A methionine sits in the middle of the site, on a helix lined with leucines and valines, with a glutamate farther along and loops nearby. The target is a putative quinol monooxygenase from Alteromonadaceae, and the binder is an 87-residue minibinder. Every structure and binding outcome here comes from computation, and none has been measured.

Target sequence: GRSDAFTRGGFAIMPHATAPLSLMLYVVEKEVSLKKIILSGYIDVPNDQIKLVKSALPKHIELTQQENGCLTFKVTQRTNEPNIFDVYEEFVDKEAFEKHQKRVSNSDWGIASKNALRHYVITEV

Starting binder: MPNLQNMSLEEYEEAIEELEESAKKLAKSERRRANAAFFSGFMRMVLEMLREEERRGGRNPHYRRELRSMFNQAAMLMMQLLAAFAQ

Structure prediction before any mutation:
């Protein structure tokens, strides 16, 4: 084929060297096809658990913002509805999002918020 | 990516450094950082092959031209990768 023509004019390493370029193209094509994960909505915390959830929130935000693949992470308590925490999250791909969920399930936040009712939508964009 | 045919080997190294700096800013996951490092590593390997050919006296212009083509293709692909990261 075409790669054989190149090696006739040079060293045999030219056919071997084109394999990395093919892999690079595959990686680019796969990266372009990946979808960002967006979670948007709110949680409803039982009144007697608001203080516990609120106290765990600063560390939860800090740890999440440090996670590989976290693009945006916002959790904000509503002023007029102190039991409601608005949530907006963006992750580079599904793998990053799933690793986040696994870490949270065993975290102080996960434990503190275990009885909160979750009202959110997860979309791939 | 424009044709890099007339760049010096030092200019090639500078291009790699610029792409690596851009990757540090744009690669926000372990996977993305690993892929960027693979691309720049390949570019550095090709640059070293070009440097070795020059040290041997530059006697194989076809080989040198093919190495430059490989470098330019890899640079183009890395630019595409980083553009995908920036979306």
């Amino acid at each position: 084929g075409r790669s054989d023509a190149f090696t006739r004019g040079g060293f045999a390493i030219m056919p071997h060297a084109t394999a990395p370029l093919s892999l690079m193209l595959y990686v680019v094509e796969k990266e372009v096809s990946l979808k960002k994960i967006i979670l948007s909505g709110y949680i409803d915390v039982p009144n007697d658990q608001i203080k516990l959830v609120k106290s765990a929130l600063p560390k939860h935000i800090e740890l999440t913002q440090q996670e590989n693949g976290c693009l945006t992470f916002k959790v904000t308590q509503r002023t007029n509805e102190p039991n409601i925490f608005d949530v907006y999250e963006e992750f580079v791909d599904k793998e990053a999002f799933e690793k986040h969920q696994k870490r949270v399930s065993n975290s102080d936040w996960g434990i503190a918020s275990k009885n909160a009712l979750r009202h959110y939508v997860i979309t791939e964009v | 990516m424009p044709n890099l045919q007339n760049m010096s080997l030092e200019e090639y190294e500078e291009a790699i450094e610029e792409l690596e700096e851009s990757a540090k800013k744009l690669a926000k996951s372990e996977r993305r950082r690993a892929n960027a490092a693979f691309f720049s590593g390949f570019m550095r390997m090709v640059l070293e092959m070009l440097r070795e050919e020059e040290r041997r006296g530059g006697r194989n212009p076809h080989y040198r031209r093919e190495l430059r083509s490989m470098f330019n293709q890899a640079a183009m692909l890395m630019m595409q990768l980083l553009a995908a990261f920036a979306q």

That methionine is the target's M24. In the starting model, the binder surrounds it with F38, F39 and F42 from its second helix and A74 and L77 from its third. Binder R31 and R32 form salt bridges with target E31, while binder K28 and S29 meet the target loop around N68. Each mutant is built on the best design so far, the template, and compared with it.

What's the effect of Y63F/L81T on binding to the target?

Prediction: Negative. Binder Y63 rests on target M14, but F63, lacking the hydroxyl, finds no steady partner. Binder L81 lies against target V28 and E31, which the shorter, more polar threonine only grazes. Either loss of packing could account for the decline.

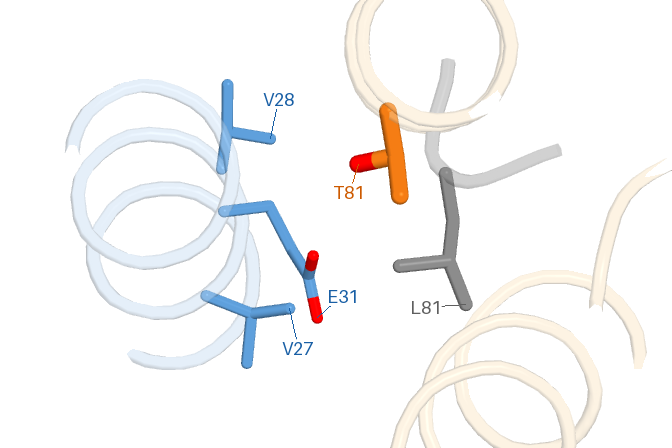
Binder edit L81T beside target V27, V28 and E31, with the old side chain gray, the new one orange and target residues blue. Each close-up shows one of several predicted models, with close polar atoms joined by dashes; the text follows the consensus of the predictions, so the two can differ.

Which way does R31F/L77V/L81F move binding?

Prediction: Sharply downward. No reliable complex emerges. In the template, binder R31 pairs with target E31 and D93, which phenylalanine cannot do. Binder L77 covers target M24, L25 and V28, with L81 beside it, so shrinking one leucine and enlarging the other may also spoil the hydrophobic fit.

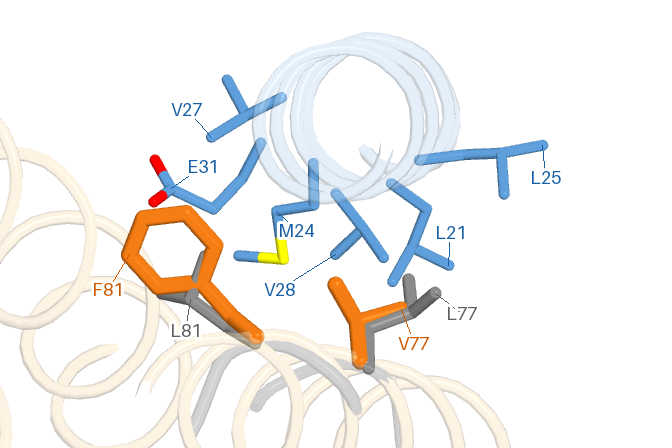
L77V and L81F overlaid on the template's pose, near target M24, L25, V28 and E31.

Can N35D/E66P be regarded as beneficial for engaging the target?

Prediction: No, it is very detrimental. The binder's placement becomes uncertain. Its N35 normally lies on target V27, and its E66 on target M14. Aspartate would put a charge against the valine, while proline tends to break helices. Either could be responsible.

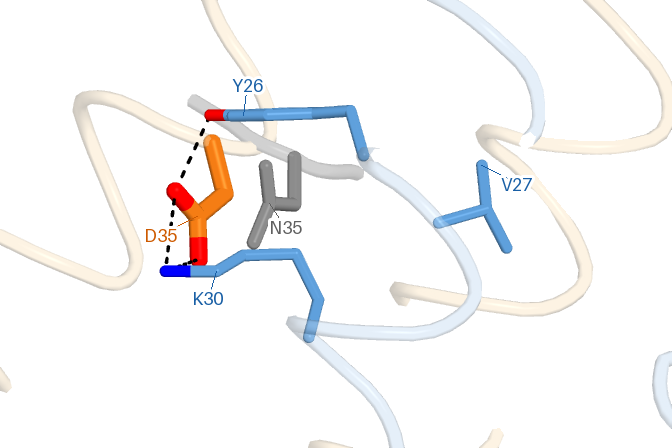
N35D with target Y26, V27 and K30.

What does K28R/F39Y do to binding?

Prediction: A strongly negative effect. The model cannot settle on a binding mode. Binder K28 touches target L71 and makes a backbone hydrogen bond to target G69, a bond arginine could in principle keep. Binder F39 sits on target M24, V27 and V28, where an added hydroxyl might lack room or a partner.

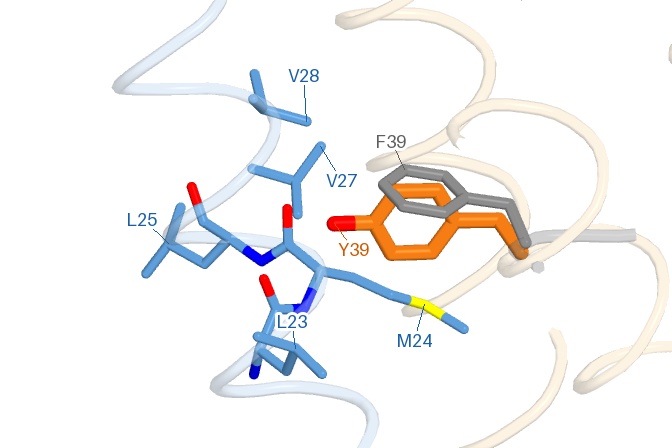
F39Y overlaid on the template's pose, near target M24, V27 and V28.

In which direction does binding go with K28H/R32N?

Prediction: Steeply downward. The complex is no longer dependable. Both edits shorten long, positively charged side chains. Histidine may not reach target L71 as lysine does, and asparagine gives up binder R32's salt bridge to target E31 and probably its contact with target V92. Their separate costs are unknown.

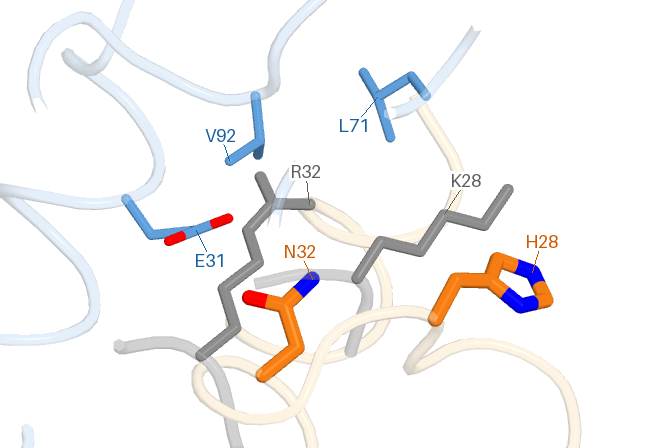
K28H and R32N with target E31, L71 and V92.

Does R32Q/A84N help the binder engage the target?

Prediction: Yes, it is beneficial, and this mutant becomes the template. Binder Q32 only brushes target E31 and V92, so the old salt bridge is dispensable here. Binder N84 settles against target V32, which alanine hardly reached. Binder N35 also gains a hydrogen bond to target E31, and binder E30 meets target N68. These gains appear to outweigh some lost packing at binder L81 and F85.

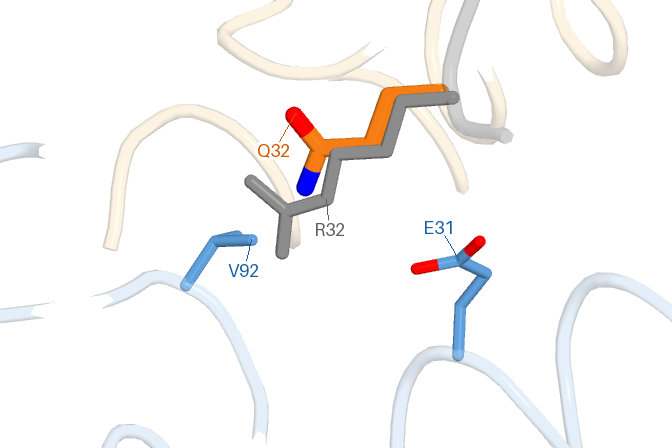
R32Q with target E31 and V92.

What's the effect of R31P/E66Q/Q87L on binding?

Prediction: Strongly negative. No convincing arrangement is found. Binder E66 has no steady contact in this template, and binder Q87 only skims target K36. That leaves R31P as the main suspect, since it removes the salt bridges to target E31 and D93 and places proline in a helix.

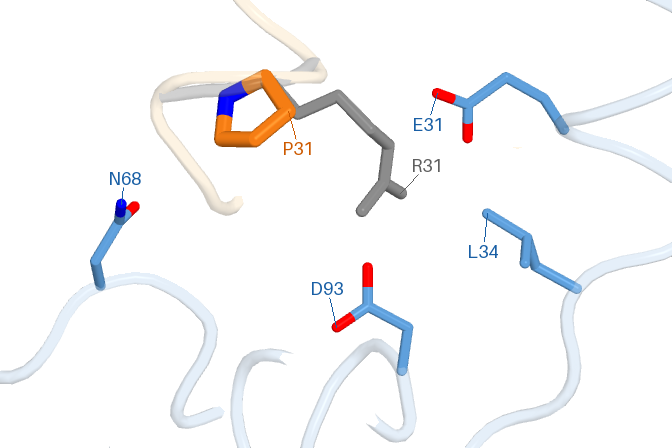
R31P overlaid on the template's pose, near target E31, L34, N68 and D93.

Which way does Q32I/F39N shift binding?

Prediction: Far downward. The binder has no well-defined position. Its Q32 has little direct contact to lose, whereas its F39 spans target M24, V27 and V28. A small, polar asparagine would cover that greasy surface poorly, although the isoleucine may contribute too.

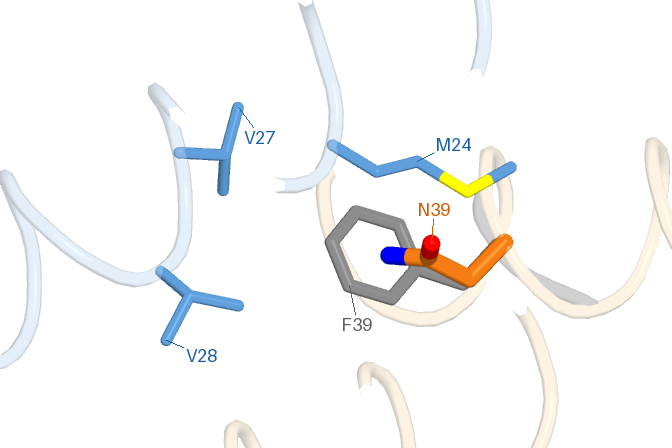
F39N overlaid on the template's pose, near target M24, V27 and V28.

Can E30D/M70E be considered an improvement?

Prediction: Yes, binding improves, and both edits join the template. Binder D30 keeps the packing and backbone hydrogen bond that E30 has with target N68. Binder E70 lies along target A17 and L21 as methionine does, and adds a hydrogen bond to the A17 backbone. Glutamate plausibly suits this spot by offering both a carbon stem and a polar tip. Binder R31 also reaches target L34, and binder F42 reaches target A17.

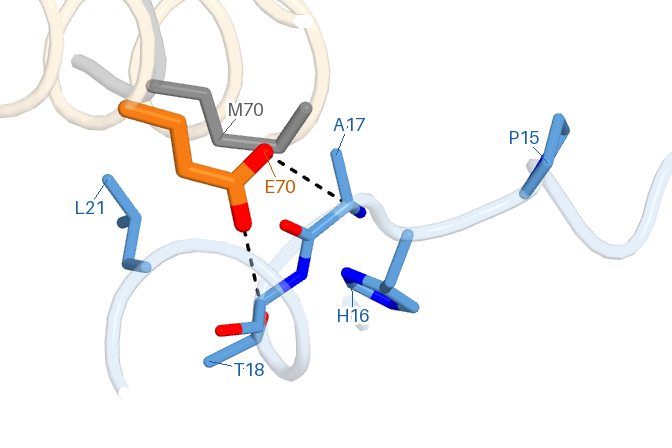
M70E with target H16, A17 and L21.

How does F39H/R56A/E70K affect binding?

Prediction: Very negatively. The model offers no trustworthy complex. Histidine keeps a ring at binder position 39 but brings polar atoms to target M24, V27 and V28. Lysine reverses the charge at binder position 70 and cannot accept a hydrogen bond from the target backbone. Binder R56 scarcely meets target M14, so its loss seems a less likely cause.

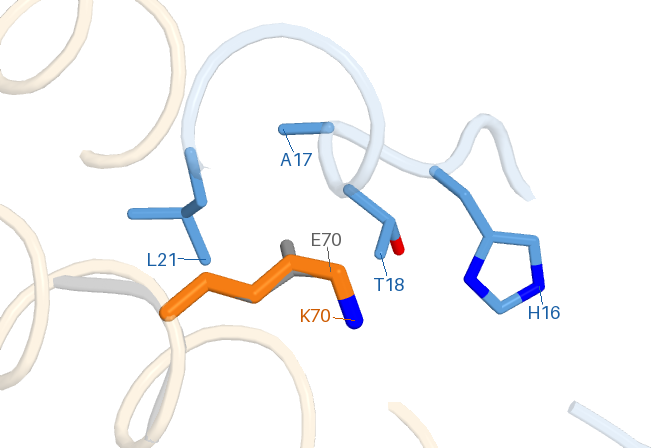
E70K overlaid on the template's pose, near target H16, A17 and L21.

Does binding move up or down with Q32R/L67Y/A74V?

Prediction: Down, by a wide margin. The docking becomes unreliable. Q32R restores an arginine the starting design accommodates, which points toward the other edits. Binder A74 sits directly against target M24, and binder L67 just reaches target P15. Larger side chains at either place could hold the helix away from the target.

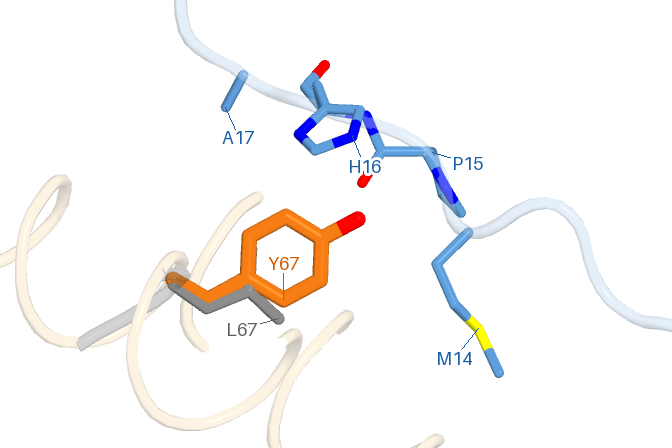
L67Y overlaid on the template's pose, near target M14, P15, H16 and A17.

Is M45E/M49E beneficial for engaging the target?

Prediction: No, it is essentially inconsequential, and the template stays. Binder M45 only grazes target A17, and binder M49 has no steady contact. Neither glutamate finds a lasting partner, and binder F42 loses touch with target A17. These positions seem peripheral enough to accept charge here.

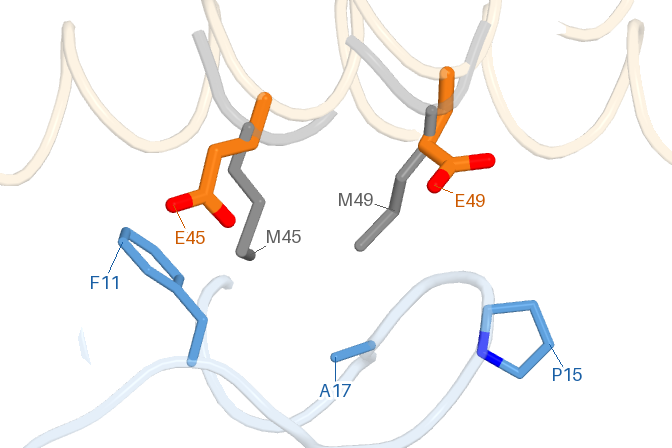
M45E and M49E with target F11, P15 and A17.

What's the effect of S29A/M45E?

Prediction: Strongly negative. No clear binding mode survives. M45E is tolerated alongside M49E, so suspicion falls on S29A or on this particular pairing. Binder S29 only lightly touches target N68, G69 and V92, and those contacts don't explain so large a drop.

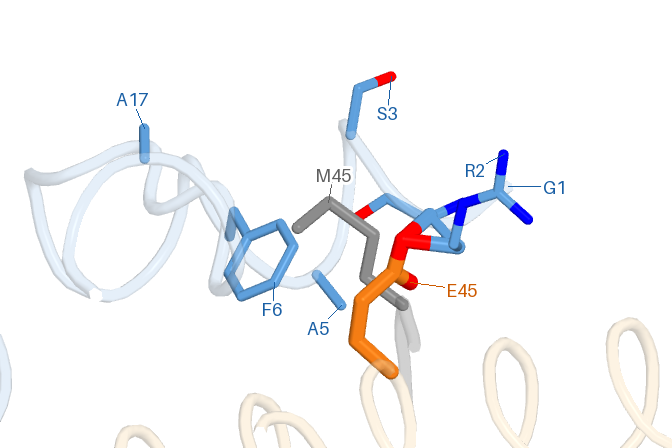
M45E with target R2, S3, F6 and A17.

In which direction, if any, does F39L/Y63V/E70L move binding?

Prediction: No real change, so the template is kept. Binder L39 holds target M24 but lets go of V27 and V28. Binder V63 meets target F11, giving up the tyrosine's contacts with target M14 and P15, including a hydrogen bond to the P15 backbone. Binder L70 retains only target L21. New contacts from binder Q32 and F85 to target E31 may compensate, and leucine may serve at position 39 because it stays nonpolar.

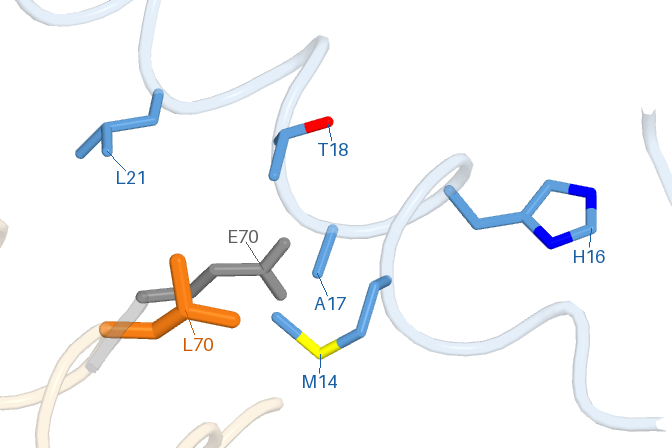
E70L with target H16, A17 and L21.

Can F39H/R56Q/E70D be regarded as beneficial?

Prediction: No, it is highly detrimental. The binder cannot be placed with confidence. Histidine again faces the hydrophobic patch around target M24, while binder R56 has little contact to lose. Aspartate preserves binder E70's charge but may be too short to lie along target L21 and reach the A17 backbone. With F39H present, its own cost is unclear.

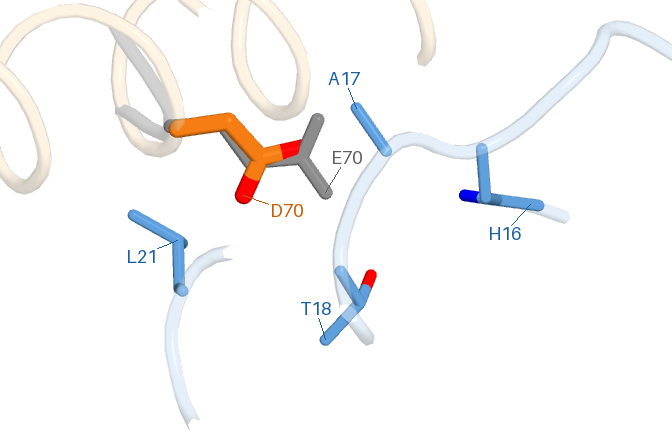
E70D overlaid on the template's pose, near target H16, A17 and L21.

What does R31F/E70I do to binding?

Prediction: A large negative effect. The modelled complex is again unreliable. Isoleucine cannot make binder E70's hydrogen bond to target A17, but neither can leucine, which appears in a tolerated mutant. The likelier cause is the loss of binder R31, which touches target L34 and pairs with target E31 and D93.

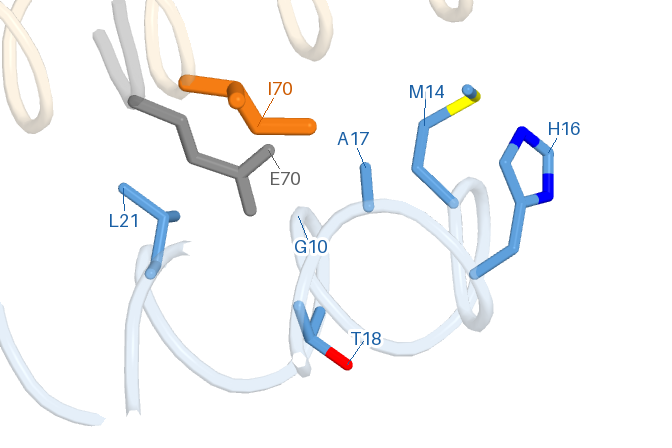
E70I with target M14, H16, A17 and L21.

Which way does D30E/N84A take binding?

Prediction: Downward. Binder E30 still touches target N68 but lacks D30's backbone hydrogen bond. In the template, binder N84 lies on target V32 and hydrogen-bonds to the target E31 backbone, whereas alanine merely rests against E31. Binder N35 also loses its bond to target E31, and binder R31 leaves target L34. New contacts from binder Q32 and L81 apparently fail to make up the difference.

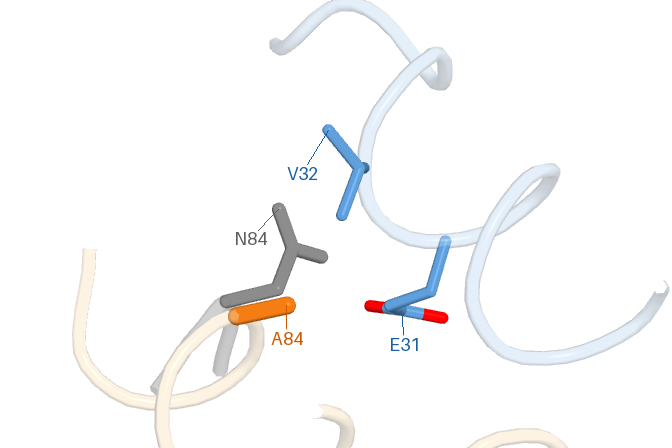
N84A with target E31 and V32.

Does E70M/N84A benefit engagement of the target?

Prediction: No, it is detrimental. Binder M70 keeps the packing on target A17 and L21 without the hydrogen bond. Binder A84 again gives up target V32 and the bond to the E31 backbone, and the same surrounding contacts shift as in the previous mutant. That repetition suggests N84 helps organize this end of the interface, though both mutants carry a second edit.

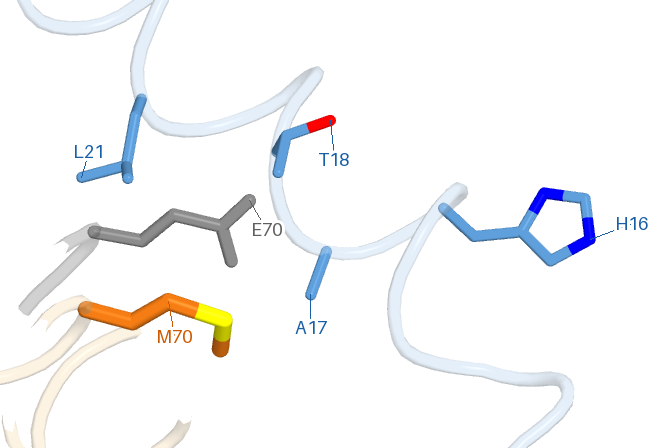
E70M with target H16, A17 and L21.

What's the effect of G41A/M49E/F85Y on binding?

Prediction: Positive, and this mutant becomes the template. Binder F85 hardly reaches target E31, but tyrosine lies against it and adds a hydrogen bond, a natural use for its hydroxyl. Binder E49 now touches target P15. Binder A41, like the glycine, has no steady target contact, though it may stabilize its helix. Binder S29 and L81 gain packing on target N68 and V28, respectively, while binder R31 leaves target L34. The credit cannot be assigned to a single edit.

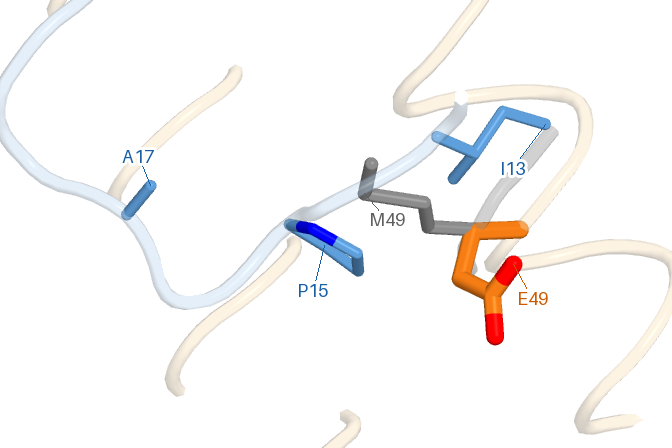
M49E with target I13, P15 and A17.

That mutant is the best design overall. It carries E30D/R32Q/G41A/M49E/M70E/A84N/F85Y, has a confidently modelled interface and is predicted to bind far better than the starting design.

Final binder: MPNLQNMSLEEYEEAIEELEESAKKLAKSDRQRANAAFFSAFMRMVLEELREEERRGGRNPHYRRELRSEFNQAAMLMMQLLANYAQ

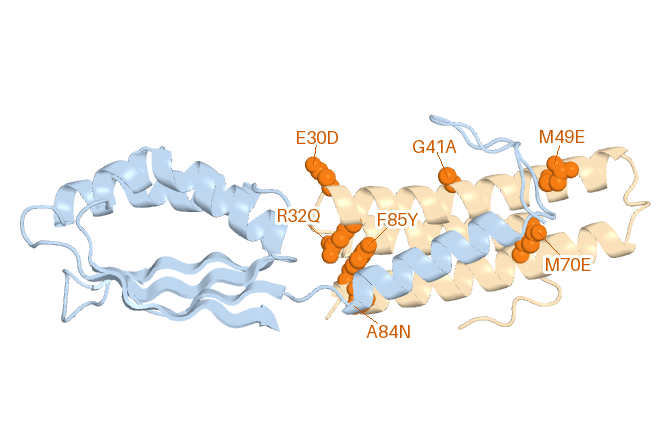
The whole final complex, with the target pale blue, the binder pale orange and the side chains that differ from the start as orange spheres.

For this target, the predictions favor a nonpolar core around M24 and its neighbors L21, L23, L25, V27 and V28. The binder supplies it with F38, F39, F42, L77, L81 and a small A74. Phenylalanine at 39 gives the broadest coverage, and leucine is tolerated in one combination.

Around that core, the predictions favor polar side chains with the reach to find a partner. Target E31 is the hub, taking a salt bridge from binder R31, hydrogen bonds from binder N35 and Y85, and a backbone hydrogen bond from binder N84. The same arginine also pairs with target D93. Binder K28, S29 and D30 hold the target's N68 loop, partly through backbone bonds. At the other end, binder E49, Y63 and L67 meet target P15, and binder E70 lies on target H16 and L21. Its bond to the target A17 backbone is absent from the final model, so that bond appears optional.

The edits to avoid, going by these predictions, are replacing binder R31, adding polarity at 39, returning N84 to alanine and putting proline in the helices. Resizing residues 74, 77 or 81 also looks risky. Every mutant combines edits, so each of these preferences remains an inference.